Our target is a McjB C-terminal domain-containing protein from Acinetobacter: MEFSKFNSIENLAKSVLCCLENELKNFVFSCHKHFPRDCCDIASGLLFRVLSNEGYTGFNLIKGTDAEDDSHVWIENDRYVIDLTAHQFNNFNEPMILINKENYPLNKTPYFTIIEITDINDWSYFDILAVEFFDIFYCKYFIKSH

We start from this 63-residue minibinder: SVEEEFEELRAELQELLKKAYKVMGEIEKNGSTPELEKELNSLRKQLKEVMKQKMEKIREMQQ

The two are predicted to dock like this:
């Protein structure tokens, strides 16, 4: 991935993270669905949509499920992972933005079932939450990419 | 003016979101019906169209 694209994607992901940290608690949807519980799917889904909107292709939504049916959602391309909610786990203090896939520690569970999510709009009310998010994000948090 | 168009689109989005959340609340409280699903799907289409128009405006301002 070219250095300029890396920086643009990194900055965009940081802006999405900043918007989520400051605004998600105020969404009507969040109040009714007991957010931020299981926020990995919302955060990753919204980031996936923003990247797609800005023309950054090659990322996929990935869901890993362990033997106890606990799941986690992130995005990745052929080399890198972005996981805006990685810091929900005890071993990590920060979200992971453009971490080399080989170094992504949440892949170390030997029984993790890993699937690509292809129909994000089937998530309960995700499409409506995305409109509320985009209205705020593109007005207050989006910085034009170079 | 561009500012007036932006405010009109924002107001339309907020009204549509309010209606959508009301329908969602009714579904959660009383269960889904074909009429509620049809209304929600109509609101989804309207939200998508208004958001598309707003994004087109944002892109124009960034040129």
């Amino acid at each position: 991935m070219e250095f300029s694209k890396f920086n643009s994607i990194e900055n965009l992901a940081k802006s999405v993270l900043c918007c989520l940290e400051n605004e998600l608690k105020n969404f009507v949807f969040s109040c009714h669905k007991h957010f931020p519980r299981d926020c990995c799917d919302i955060a990753s889904g919204l980031l996936f949509r923003v990247l797609s909107n800005e023309g950054y292709t090659g990322f996929n939504l990935i869901k890993g499920t362990d033997a106890e049916d606990d799941s986690h959602v992130w995005i990745e391309n052929d080399r890198y992972v972005i996981d805006l909610t990685a810091h929900q786990f005890n071993n990590f203090n920060e979200p992971m933005i453009l971490i080399n896939k080989e170094n992504y520690p949440l892949n170390k569970t030997p029984y993790f079932t890993i699937i690509e999510i292809t129909d994000i709009n089937d998530w309960s009310y995700f499409d409506i939450l995305a409109v509320e998010f985009f209205d705020i994000f593109y007005c207050k948090y989006f910085i034009k990419s170079h | 003016s561009v500012e007036e168009e932006f405010e009109e689109l924002r107001a339309e989005l907020q009204e549509l979101l309010k209606k959508a959340y009301k329908v969602m609340g009714e579904i959660e409280k009383n269960g889904s019906t074909p009429e509620l699903e049809k209304e929600l799907n109509s609101l989804r289409k309207q939200l998508k169209e208004v958001m598309k128009q707003k994004m087109e405006k944002i892109r124009e301002m960034q040129q």

The binder lays two helices against a mostly helical site. There the target offers a nonpolar strip, running from Y125, I128 and V131 to F134, Y138 and C139, bordered by the acidic D127, E132 and D135. Every structure here is predicted, and each mutation's effect is computed from those predictions, not measured. We compare each candidate with the parent, the best design so far.

## Candidate 1

We begin with V2P, A20S and M61A, and the modelled interaction gets stronger. Only position 20 keeps in touch with the target, serine resting on its I128 as alanine did. Contacts shift elsewhere, with binder M51 reaching target V131, but no single mutation can take the credit. All three carry forward.

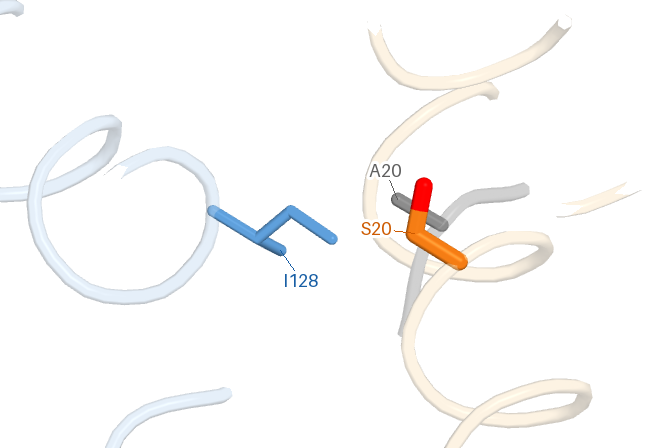
A20S beside target I128, with the old side chain gray, the new one orange and target residues blue. Here and below, any dashes link polar atoms that lie close in one sampled model; some don't hold up in repeat predictions, and the text doesn't count them.

## Candidate 2

K54M ranks far lower. The parent's lysine, on helix 2, forms a salt bridge with target D135. Methionine cannot, but this binder has no reliable placement on the target, so the cause stays open.

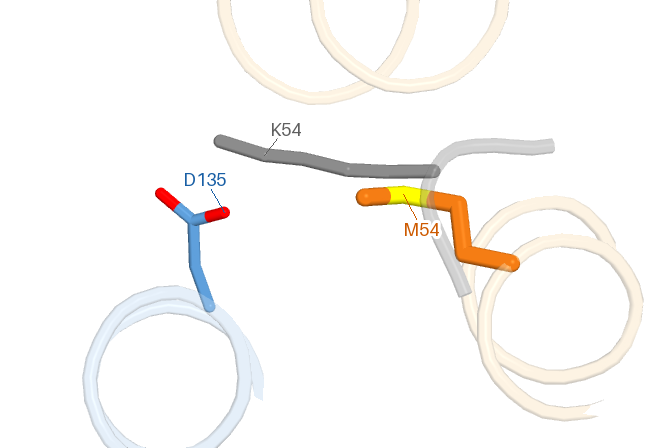
K54M beside target D135.

## Candidate 3

With R44M, the modelled interaction becomes much weaker. Arginine lies against target I128 and pairs with the charge of target D127; methionine keeps only the nonpolar contact. Binder K48 picks up a salt bridge to D127, apparently a poor substitute.

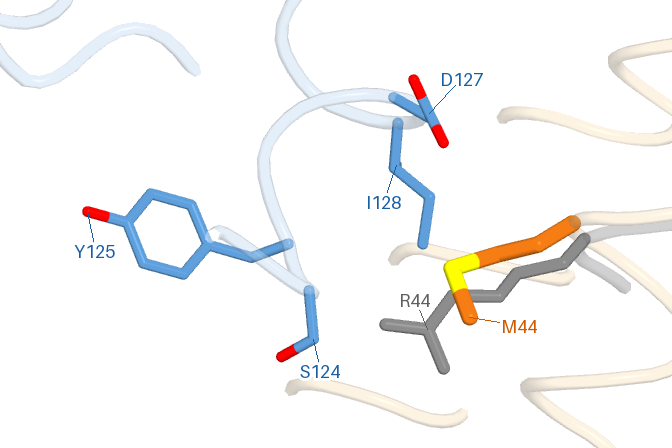
R44M with target Y125, D127 and I128.

## Candidate 4

Next come S20M, I58D and Q62L, which rank far lower and leave the binder's position uncertain. I58D puts a charge where isoleucine met target Y138 and C139, while S20M adds bulk against target I128. Either could hurt; binder Q62 only grazed the target.

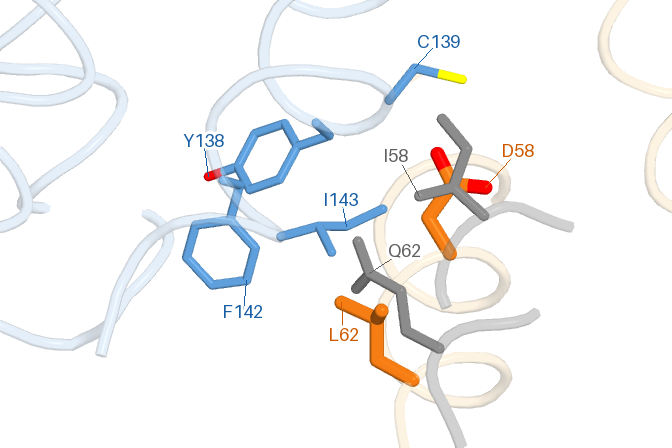
Q62L and I58D near target Y138, C139 and F142.

## Candidate 5

F6D with L17K greatly weakens the modelled interaction, and no dependable complex emerges. In the parent, F6 covers target C139, and L17 sits against target F29 and V131. Burying charges on those nonpolar surfaces is probably costly.

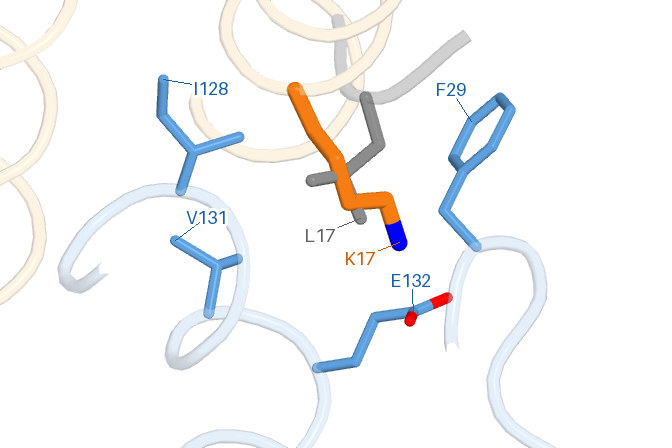
L17K among target F29, I128, V131 and E132.

## Candidate 6

Combine L13E, L40S and R44M, and the design ranks far lower, with no settled placement. Polar residues replace leucines that covered target V131 and D135 (position 13) and target Y125 and I128 (position 40). R44M was already damaging alone, so we cannot tell what they add.

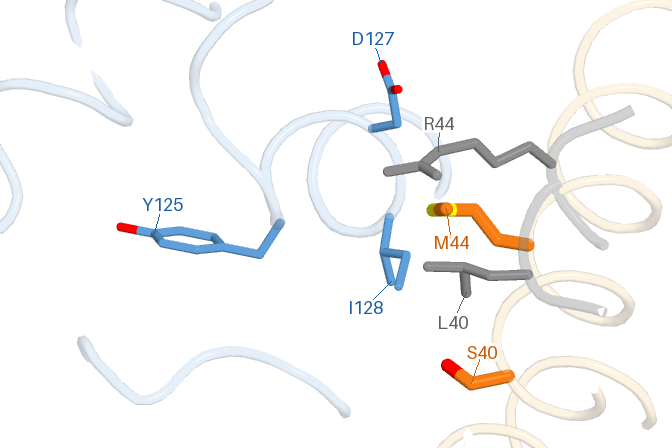
R44M and L40S near target Y125, D127 and I128.

## Candidate 7

L13I with K29E ranks higher. Isoleucine keeps leucine's contact with target D135 but loses target V131, while position 29 has no lasting partner either way. Farther off, binder Q62 settles against target F142. These contacts don't clearly explain the gain, but both mutations join the parent.

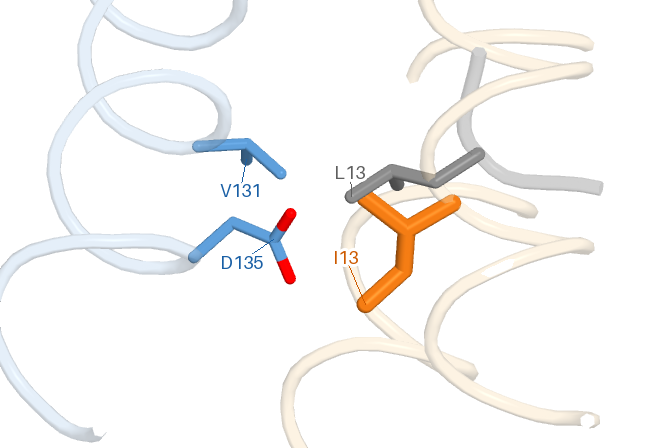
L13I beside target V131 and D135.

## Candidate 8

Y21F, I27A and R44V make the modelled interaction much weaker, and the binder cannot be placed reliably. Phenylalanine lacks the hydroxyl for Y21's hydrogen bond to target E132, and valine cannot pair with target D127. Binder I27 only brushed target Y125, so the lost polar contacts are likelier causes.

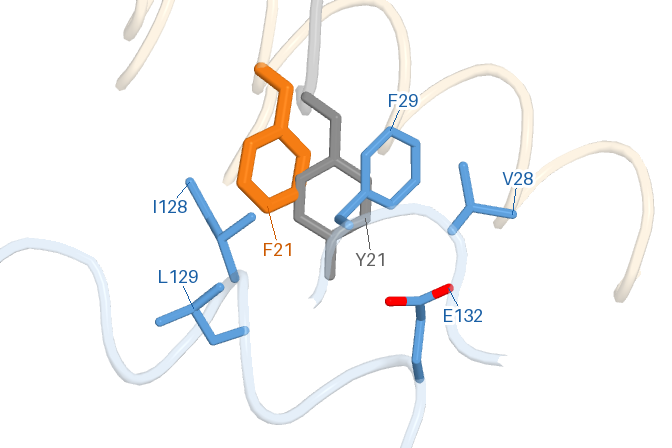
Y21F among target V28, F29, I128 and E132.

## Candidate 9

M55E alone ranks far lower. Methionine lay against the ring of target Y138, whereas glutamate finds no stable contact, and binder I58 loses that ring too. This patch seems to want nonpolar cover.

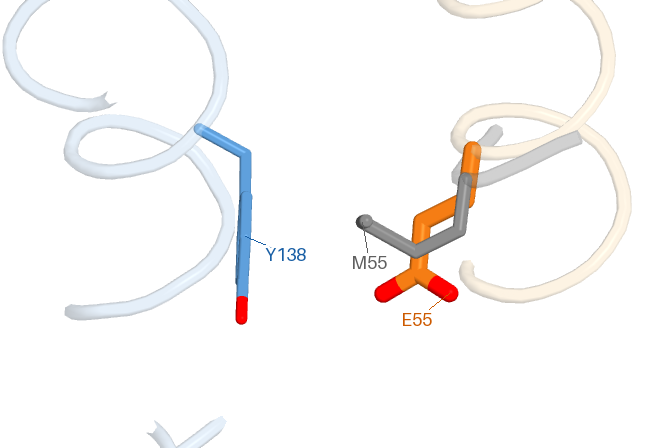
M55E beside target Y138.

## Candidate 10

One turn along, I58T leaves the modelled interaction much weaker. Isoleucine leaned on target Y138; the smaller, more polar threonine merely skims target C139. Binder I13 and Q14 also lose target D135, suggesting that the disturbance spreads to helix 1.

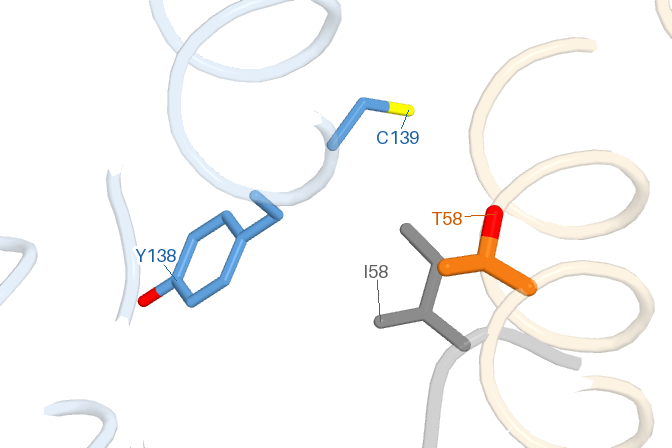
I58T with target Y138 and C139.

## Candidate 11

I27M with M51E ranks lower. Position 27 stays at the fringe of target Y125, but glutamate gives up most of M51's packing against target V131 and F134. That looks like the main cost, though binder E28 also loses its hydrogen bond to target Y125.

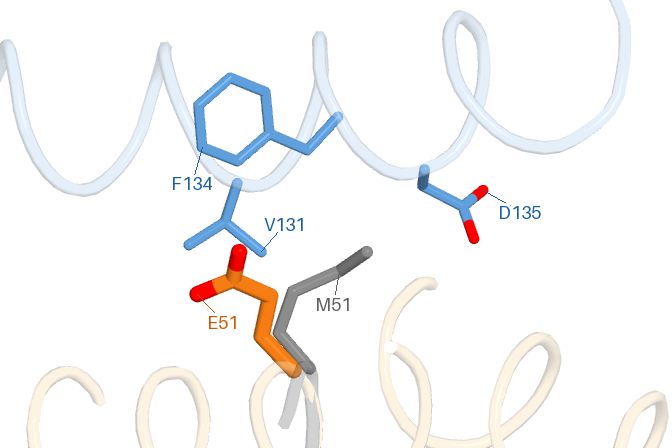
M51E near target V131, F134 and D135.

## Candidate 12

Now take R44D: the modelled interaction weakens sharply. Where arginine formed a salt bridge, aspartate puts a negative charge beside target D127, presumably turning attraction into repulsion.

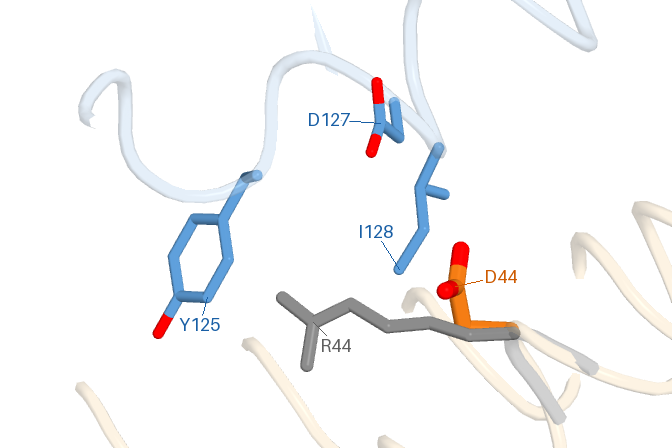
R44D with target Y125, D127 and I128.

## Candidate 13

L17H ranks far below the parent, with no trustworthy docking. Leucine fitted against target V131 and E132, and histidine's flat, polar ring probably suits that space poorly.

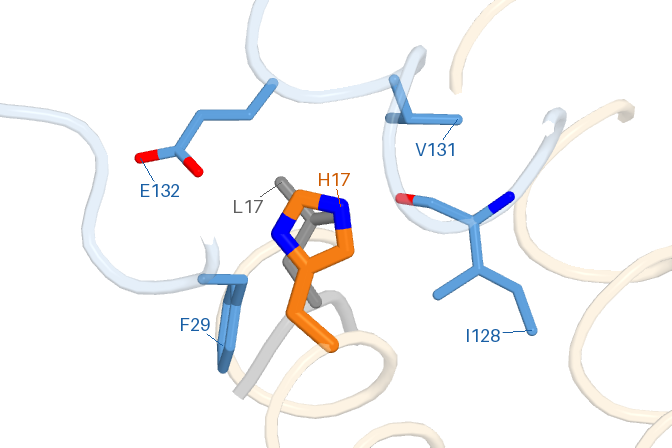
L17H among target F29, I128, V131 and E132.

## Candidate 14

With A61L, the modelled interaction gets weaker. Neither residue, near the end of helix 2, touches the target consistently, so the contacts offer no explanation.

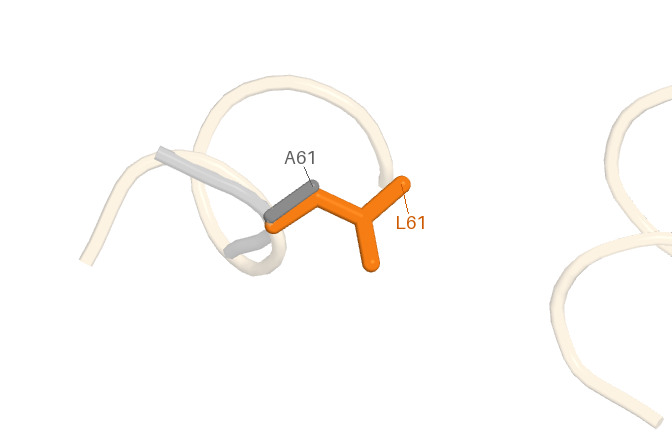
A61L, with no target residue close enough to draw.

## Candidate 15

F6Y, I13L and V50T together rank lower. Tyrosine makes less contact with target C139 than phenylalanine did, the restored leucine regains target V131, and position 50 stays off the interface. Looser packing at position 6 may matter, but we cannot separate the three.

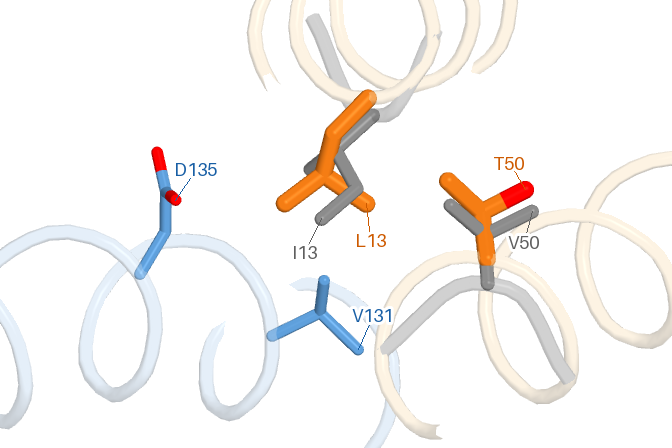
I13L and V50T, shown with target V131 and D135.

## Candidate 16

Q14R and M55L weaken the modelled interaction greatly. Leucine still lies on target Y138, as methionine did, but arginine loses glutamine's hydrogen bond to target D135 and forms no salt bridge instead. That loss is a plausible cause, although leucine's different shape may contribute.

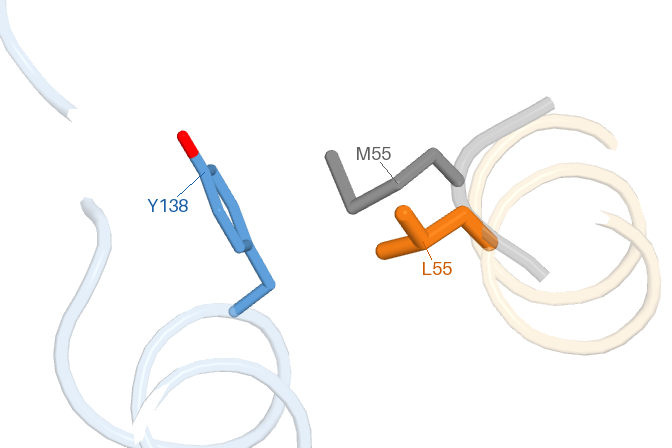
M55L beside target Y138.

## Candidate 17

K54I ranks higher and carries forward. Isoleucine gives up the salt bridge to target D135, only brushing it and target C139. Meanwhile binder R10 engages both, bridging to the aspartate, and binder I13 reaches target V131, which may compensate. So the lysine's charge is dispensable here, and why methionine fared so badly in an earlier parent remains unexplained.

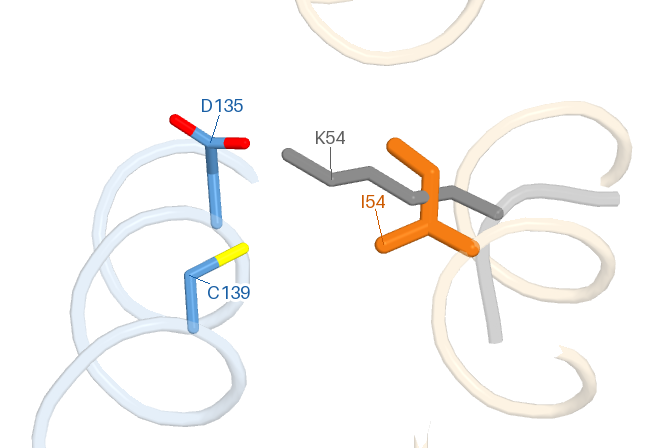
K54I with target D135 and C139.

## Candidate 18

R44G makes the modelled interaction much weaker, leaving no clear binding arrangement. Glycine removes the side chain that paired with target D127 and covered target I128, and it may also loosen helix 2.

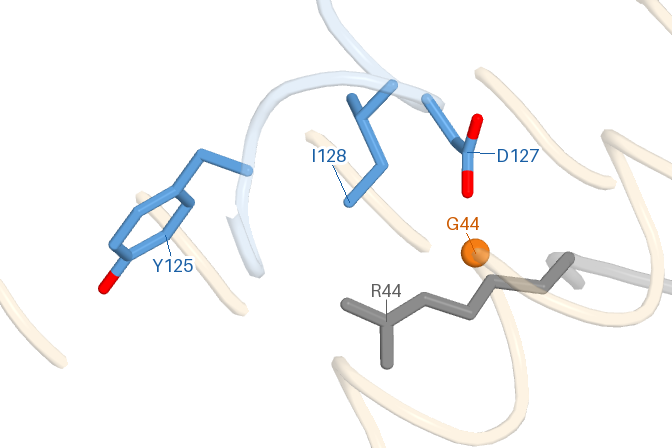
R44G with target Y125, D127 and I128.

## What this target wants

The best design is candidate 17, which ranks far above the start and carries V2P, L13I, A20S, K29E, K54I and M61A: SPEEEFEELRAEIQELLKKSYKVMGEIEENGSTPELEKELNSLRKQLKEVMKQIMEKIREAQQ

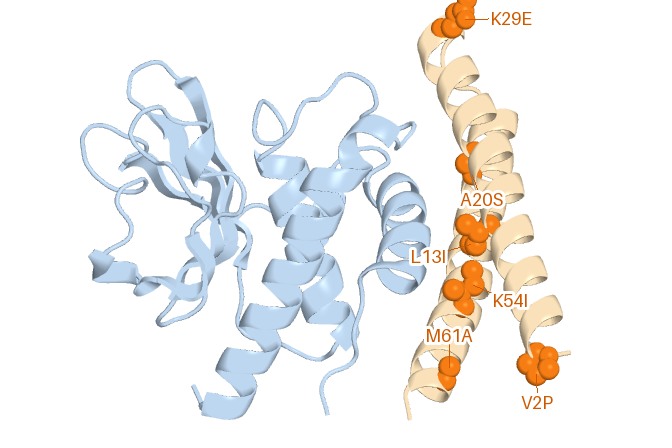
The final complex, with the target pale blue, the binder pale orange and side chains that differ from the start as orange spheres.

The predictions favor nonpolar side chains along the target's nonpolar strip. Single mutations make that case for binder L17 against target V131, and for binder M55 and I58 against target Y138. Binder F6, L40 and M51 fit the pattern, though they changed only alongside other positions.

At the acidic border, the predictions favor well-placed polar partners, above all binder R44 opposite target D127: every candidate replacing it ranks far lower. The final model also pairs binder R10 and Q14 with target D135, and binder Y21 with target E132, though their individual worth is untested.

What should we avoid? Charged or polar replacements at the nonpolar packing positions are predicted to weaken the interaction. And we shouldn't treat nonpolar residues as interchangeable: at binder position 54, the predictions favor isoleucine over lysine, but lysine over methionine.